The binder covers a helix and the neighboring strand of an OmpA-like domain-containing protein from Alphaproteobacteria. The surface is rich in arginine, with leucines and serines exposed along the helix.

The target sequence is: MAVPTPPEPKAESTASLTTGEDGRLIRVVFDESQSKLPETAKPNLLKLADQVKNQRDVRLQLQAYAGGEDLKSNRARRLSLSRALSVRSFLIESGIRSTRIDVRALGDKTSDEPKNRVDITLAPR

The starting design, a helical minibinder of 90 residues, is: SSASRRREARRLRRAIRELIRAARRDIEAYRDAKRDFRYWVRMLEEGEDDDDDDVEFLRALAKGFIELLRELPLSARARRAIRRLERALA

Here is the predicted structure of the unmutated complex.
């Protein structure tokens, strides 16, 4: 009956909110070589946490990536894990139980841009 | 008597099933935590070969371990180790 209203994000160079067709809820973009959670991403992450806090069956998957010209594959994996853990920690501090957050540190294994990012999706079952 | 034993068996089976339903999510969460723990230990050990002073990775990993482990029933030794790590992160 009700038509869903798409999220209305619009800071182009920071966190981007999308109504992802495959359950992608948020994309957090990081500065190259950095894993500190950007301050501009925090309001949207808090909003997501508030939305799913009382939906106890909802699990989130964090798919994290890293890229750079001189970045070796093993270093990309570590940086991507650091990014995923930064996002995960903020979601936990925002009220999401740690067992509802699944982390995938995928390093440089992405064909999508920007490489330096964490995508948040609904986890499978 | 054998009727008495059959009634007891039925009560026990029902109680066991109710326990399984109540605990299934918790057991699955522990399995996932064990998988994550092992994966993060491997990531730490792989970095040691590089002789790399990646303090930001270590701080993120330390915080991740603390957050993961706080939801588990832990020994006093493990709880003390967490407190020592928290002080080191401060």

All structures and binding changes here come from a computational model that judges predicted interfaces, and none is measured. Each round edits the best design so far, called the parent, and all edits are to the binder.

The first round combines D32R, D53P and I82L, and our model suggests that they greatly enhance recognition of the target. In the binder's second helix, Asp32 forms a salt bridge with the target's Arg59, whereas Arg32 lies against that residue despite their like charges. Positions 53, in a loop, and 82, in the fourth helix, make no lasting target contact. Elsewhere, the binder's Asp36 no longer sits close to the target's Asp102, which may ease repulsion, but no single edit can be credited. All three are carried forward.

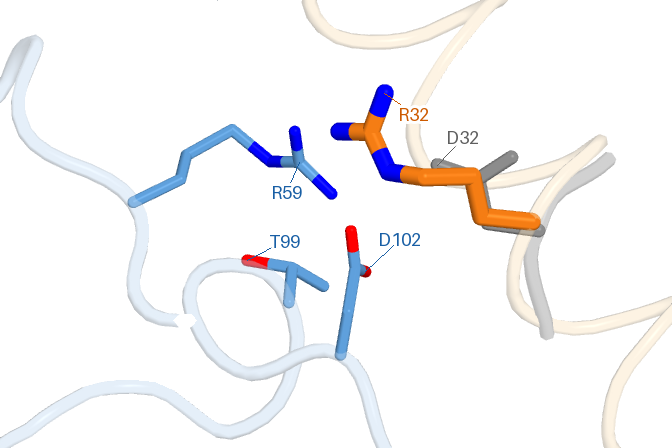
D32R beside the target's Arg59, Thr99 and Asp102, with the old side chain in gray, the new one in orange and target residues in blue. In every panel, a dashed line is a polar contact in that particular model; only those that persist from model to model count as bonds in the text.

D36N, in the second helix, is a predicted loss for binding. Asp36 has no steady partner, and the neutral Asn36 only grazes the target's strand at Ile101 and Val103. The binder's Tyr39 regains a hydrogen bond to the target's backbone, while its Arg25 loses a salt bridge to the target's Asp57. This exchange does not clearly explain the loss, and the parent stays.

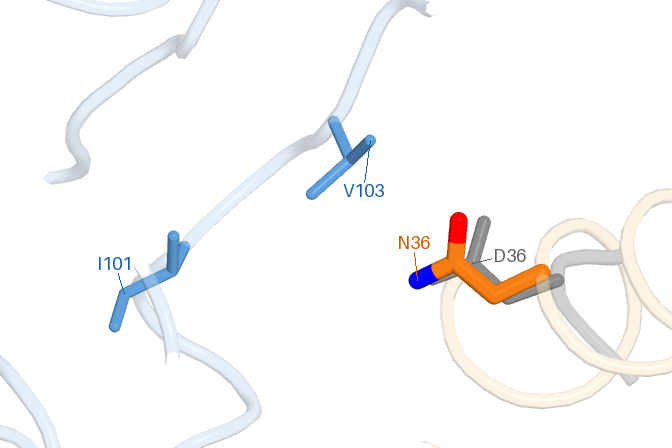
D36N near the target's Ile101 and Val103.

Once D54Q, G64L and E67V are introduced, the design is expected to be a far weaker binder. The model cannot place it reliably on the target. In the parent, the loop residue Asp54 has no steady partner, while in the third helix Gly64 skims the target's Leu85 and Arg88, and Glu67 pairs with Arg88. Leucine may need more room than glycine leaves, though the edits cannot be separated. None is kept.

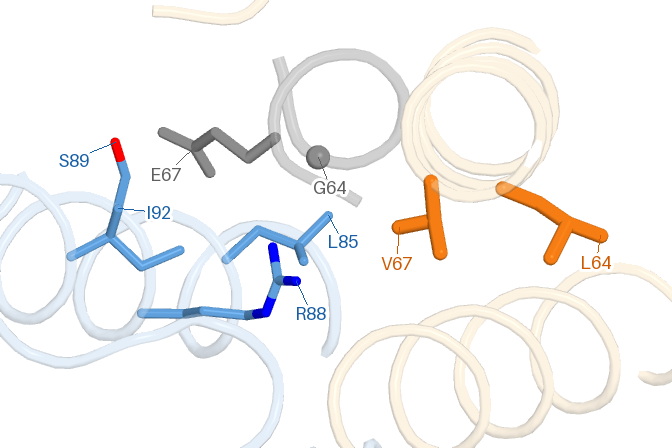
E67V and G64L, laid onto the parent's pose, with the target's Leu85, Arg88, Ser89 and Ile92.

According to the structural model, F57L, G64A and E67D, all in the third helix, sharply decrease binding. Leu57 keeps the phenylalanine's contacts with the target's Arg78 and Leu81, and Ala64 meets its Leu85. The shorter Asp67 still touches the target's Ile92 but loses the salt bridge to Arg88 and the hydrogen bond to Ser89. A buried charge short of partners is one possible cost. The parent stands.

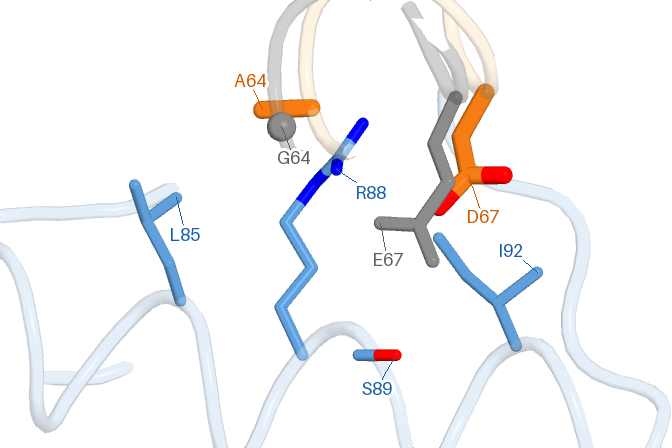
E67D and G64A with the target's Leu85, Arg88, Ser89 and Ile92.

Relative to the parent, a variant with M43Q, L61K and L68F is predicted to bind much worse, and it has no dependable pose. The parent's Met43, in the second helix, rests on the target's Arg77, Arg78 and Leu81, while its Leu61 and Leu68 only brush the target. Polar side chains at 43 and 61 plausibly spoil hydrophobic packing at the interface or within the binder. The set is dropped.

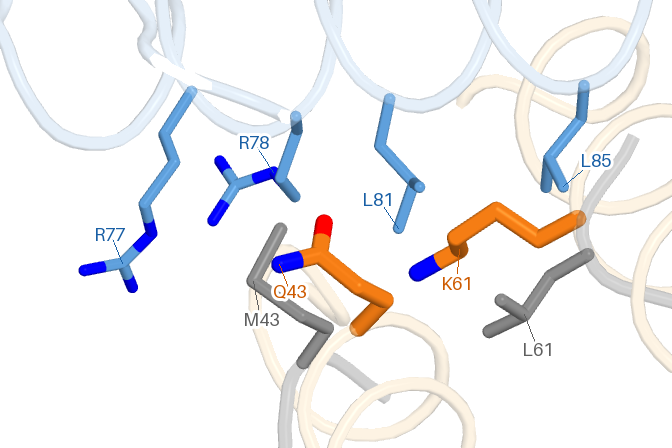
M43Q and L61K, laid onto the parent's pose, with the target's Arg77, Arg78, Leu81 and Leu85.

Our model suggests that D36N with W40L has little effect on recognition. In the second helix, Trp40 covers the target's Leu81 and Leu85, whereas the smaller Leu40 scarcely reaches Leu85. However, Asn36 hydrogen-bonds to the backbone of the target's Ile101, and the binder's Tyr39 settles on the same strand. Gains on the strand may offset losses on the helix. The parent is retained.

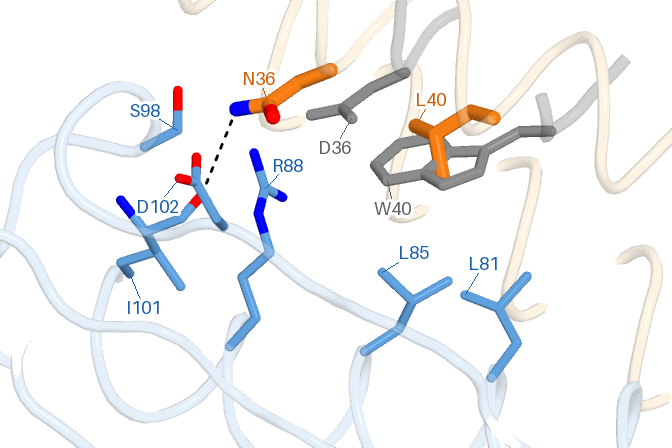
W40L and D36N with the target's Leu81, Leu85, Arg88, Ser98, Ile101 and Asp102.

Together, M43F, E46R and F57L are a computed loss for binding. Glu46, in the second helix, forms a salt bridge with the target's Arg77, but Arg46 finds no partner, as might be expected on a positive patch. Phe43 loses the methionine's contact with the target's Leu81, while Leu57 adds one with its Ser82. The whole binder shifts, which further obscures the cause, and the edits are discarded.

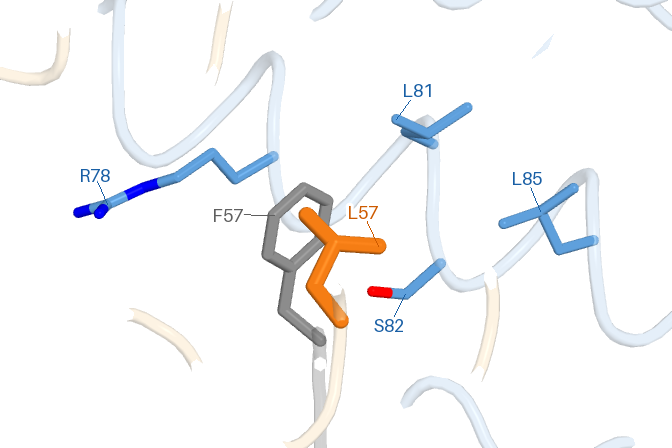
F57L with the target's Arg78, Leu81, Ser82 and Leu85.

With L61Y, K63Y and L68Y in the third helix, the design becomes a much weaker binder in the model. Its placement on the target is uncertain. The parent's Lys63 hydrogen-bonds to the target's Ser89 and forms a salt bridge with Glu93, a pairing tyrosine cannot make. Bulky rings replacing the two leucines may also disturb the binder's own packing. The parent is unchanged.

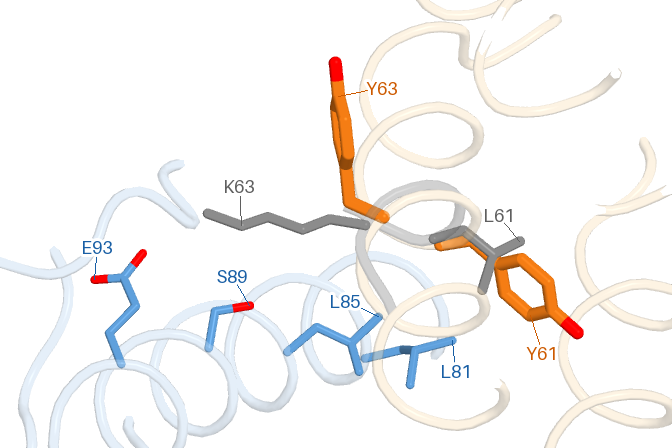
K63Y and L61Y with the target's Leu81, Leu85, Ser89 and Glu93.

According to the structural model, E67L leaves binding essentially unaffected. Leucine gives up the glutamate's salt bridge to the target's Arg88 and hydrogen bond to Ser89, but still lies against Ser89 and Ile92 and removes a negative charge near Glu93. The polar bonds therefore seem dispensable when a suitable hydrophobic side chain fills the space. Glu67 stays.

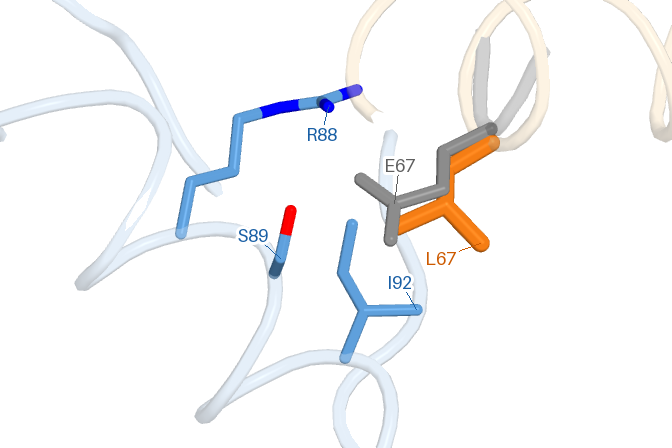
E67L with the target's Arg88, Ser89 and Ile92.

Compared with the parent, the pair R35Y and A60M is predicted to bind better. In the second helix, Tyr35 forfeits the arginine's salt bridge to the target's Asp102 and has no steady contact. In the third, Met60 extends the alanine's contacts with the target's Ser82 and Leu85 to include Ser86. A long, flexible side chain plausibly fits well over these small serines, although neither edit is tested alone. Both enter the parent.

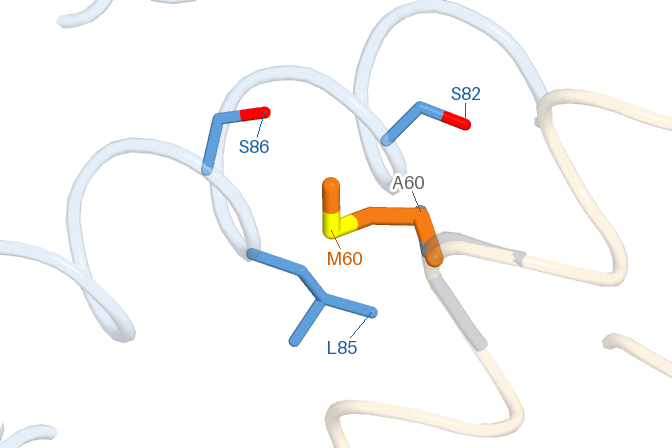
A60M with the target's Ser82, Leu85 and Ser86.

Our model suggests that M43I enhances recognition of the target. Isoleucine touches the same target residues as methionine, Arg77, Arg78 and Leu81, so the gain does not come from new partners. Its branched, less flexible side chain may sit more snugly between the leucine and the hydrocarbon stems of the arginines. The edit is carried forward.

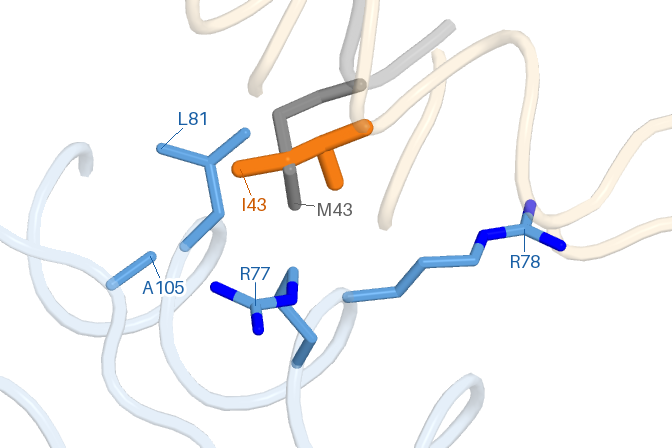
M43I with the target's Arg77, Arg78, Leu81 and Ala105.

The combination of I43F, G47A and A76R is a predicted loss for binding. Phe43 keeps the target's Arg77 and Leu81 but trades Arg78 for Ala105. At the end of the second helix, Ala47 presses on the target's Arg78, which glycine only skims. Position 76, in the fourth helix, has no steady target contact either way. Altered packing around Arg78 may be responsible, and the parent stays.

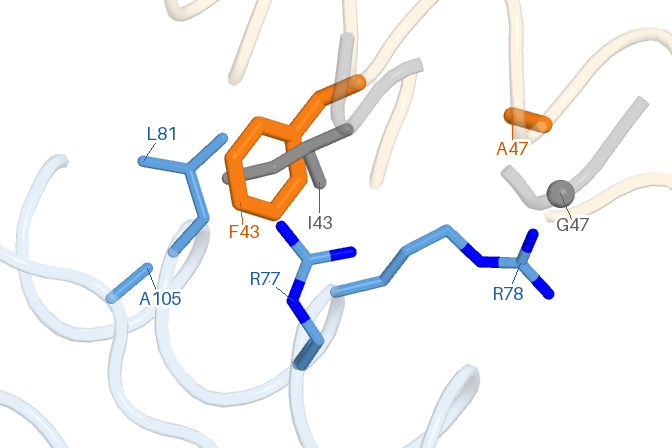
I43F and G47A with the target's Arg77, Arg78, Leu81 and Ala105.

Once G47A is introduced alone, the design is expected to be a far weaker binder. Like glycine, the alanine hardly meets the target's Arg78, yet the binder's Ile43 loses the target's Arg77 and its Trp40 loses Arg88. Direct contact explains little here. Glycine may allow a backbone turn at the helix end that alanine resists, and it is retained.

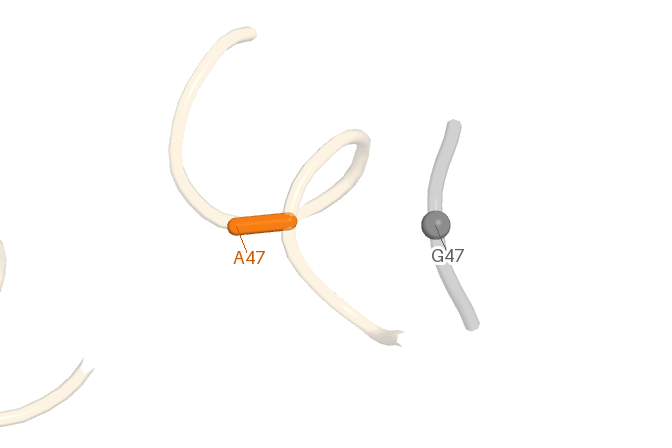
G47A, with the parent laid onto the variant's pose and no target residue near enough to be drawn.

According to the structural model, D36N with I43F leaves binding about the same. Phe43 again exchanges the target's Arg78 for Ala105. Where Asp36 only grazes the target's strand, Asn36 hydrogen-bonds to Asp102 and to the backbone of Ile101 and Val103. These bonds may compensate for the altered packing, though the earlier loss with D36N alone suggests that its value depends on context. Neither edit is adopted.

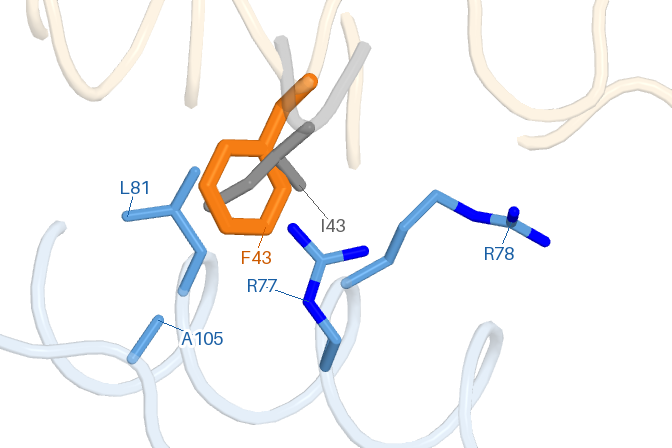
I43F with the target's Arg77, Arg78, Leu81 and Ala105.

Relative to the parent, a variant with Y30D, I43F and E67L is predicted to bind worse. Asp30, in a loop, brushes the target's Thr99, where tyrosine has no steady contact. Phe43 loses the target's Arg78, and Leu67 again keeps its packing but not the polar bonds. Since E67L is neutral in an earlier parent, suspicion falls tentatively on the other two edits. The parent stands.

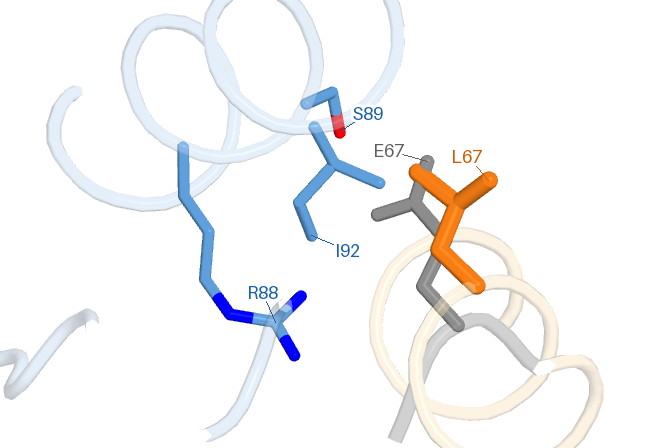
E67L with the target's Arg88, Ser89 and Ile92.

Our model suggests that E46L, F57M and R70K strongly hinder recognition. Leu46 replaces the salt bridge to the target's Arg77 with contacts to Asn74 and Arg78. Met57 keeps the target's Arg78 but loses Leu81, and Lys70 loses the arginine's faint touch on the target's Ile92. The missing charge pair and aromatic ring are both plausible causes, and the set is dropped.

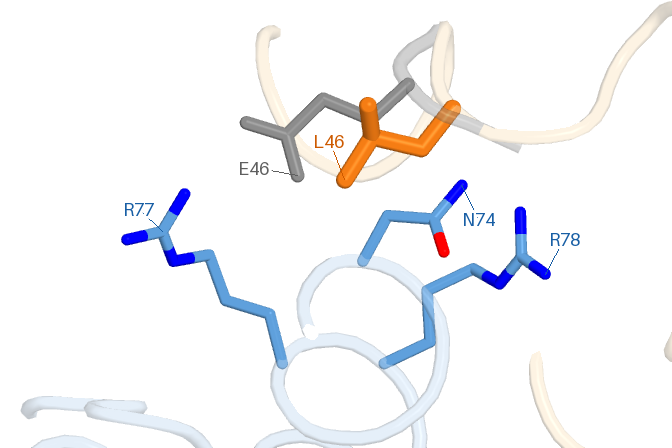
E46L with the target's Asn74, Arg77 and Arg78.

The best design overall comes from the eleventh round and carries D32R, R35Y, M43I, D53P, A60M and I82L. Its interface is modelled with confidence, and it is predicted to bind far better than the starting design.

Its sequence is: SSASRRREARRLRRAIRELIRAARRDIEAYRRAKYDFRYWVRILEEGEDDDDPDVEFLRMLAKGFIELLRELPLSARARRALRRLERALA

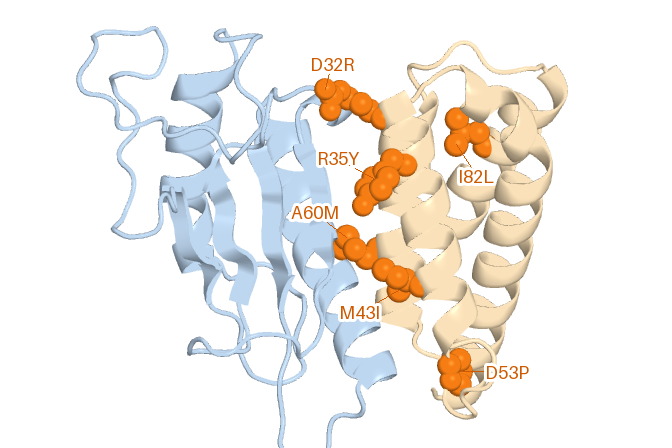
The final complex, with the target in pale blue, the binder in pale orange and side chains that differ from the start as orange spheres.

The predictions favor a hydrophobic center over the target's Leu81 and Leu85, built from the binder's Trp40, Ile43, Phe57 and Met60, with Tyr39 on the adjacent strand. Isoleucine at 43 is the one gain traced to a single edit, while support for methionine at 60 and arginine at 32 comes only from combined edits. Around this center, the favored design sets the acidic Glu46, Asp50, Asp54 and Glu71 against the target's Arg77, Arg78, Arg75 and Arg97, and Lys63 against the target's Glu93. Binder position 67 accepts either glutamate or leucine over the target's Ser89 and Ile92.

The clearest single thing to avoid is alanine in place of the binder's Gly47. Less certainly, since the evidence comes from combinations, the predictions disfavor enlarging its Gly64, replacing its Leu61, Leu68 or Phe57, removing the negative charge at 46, and putting a polar side chain at 43.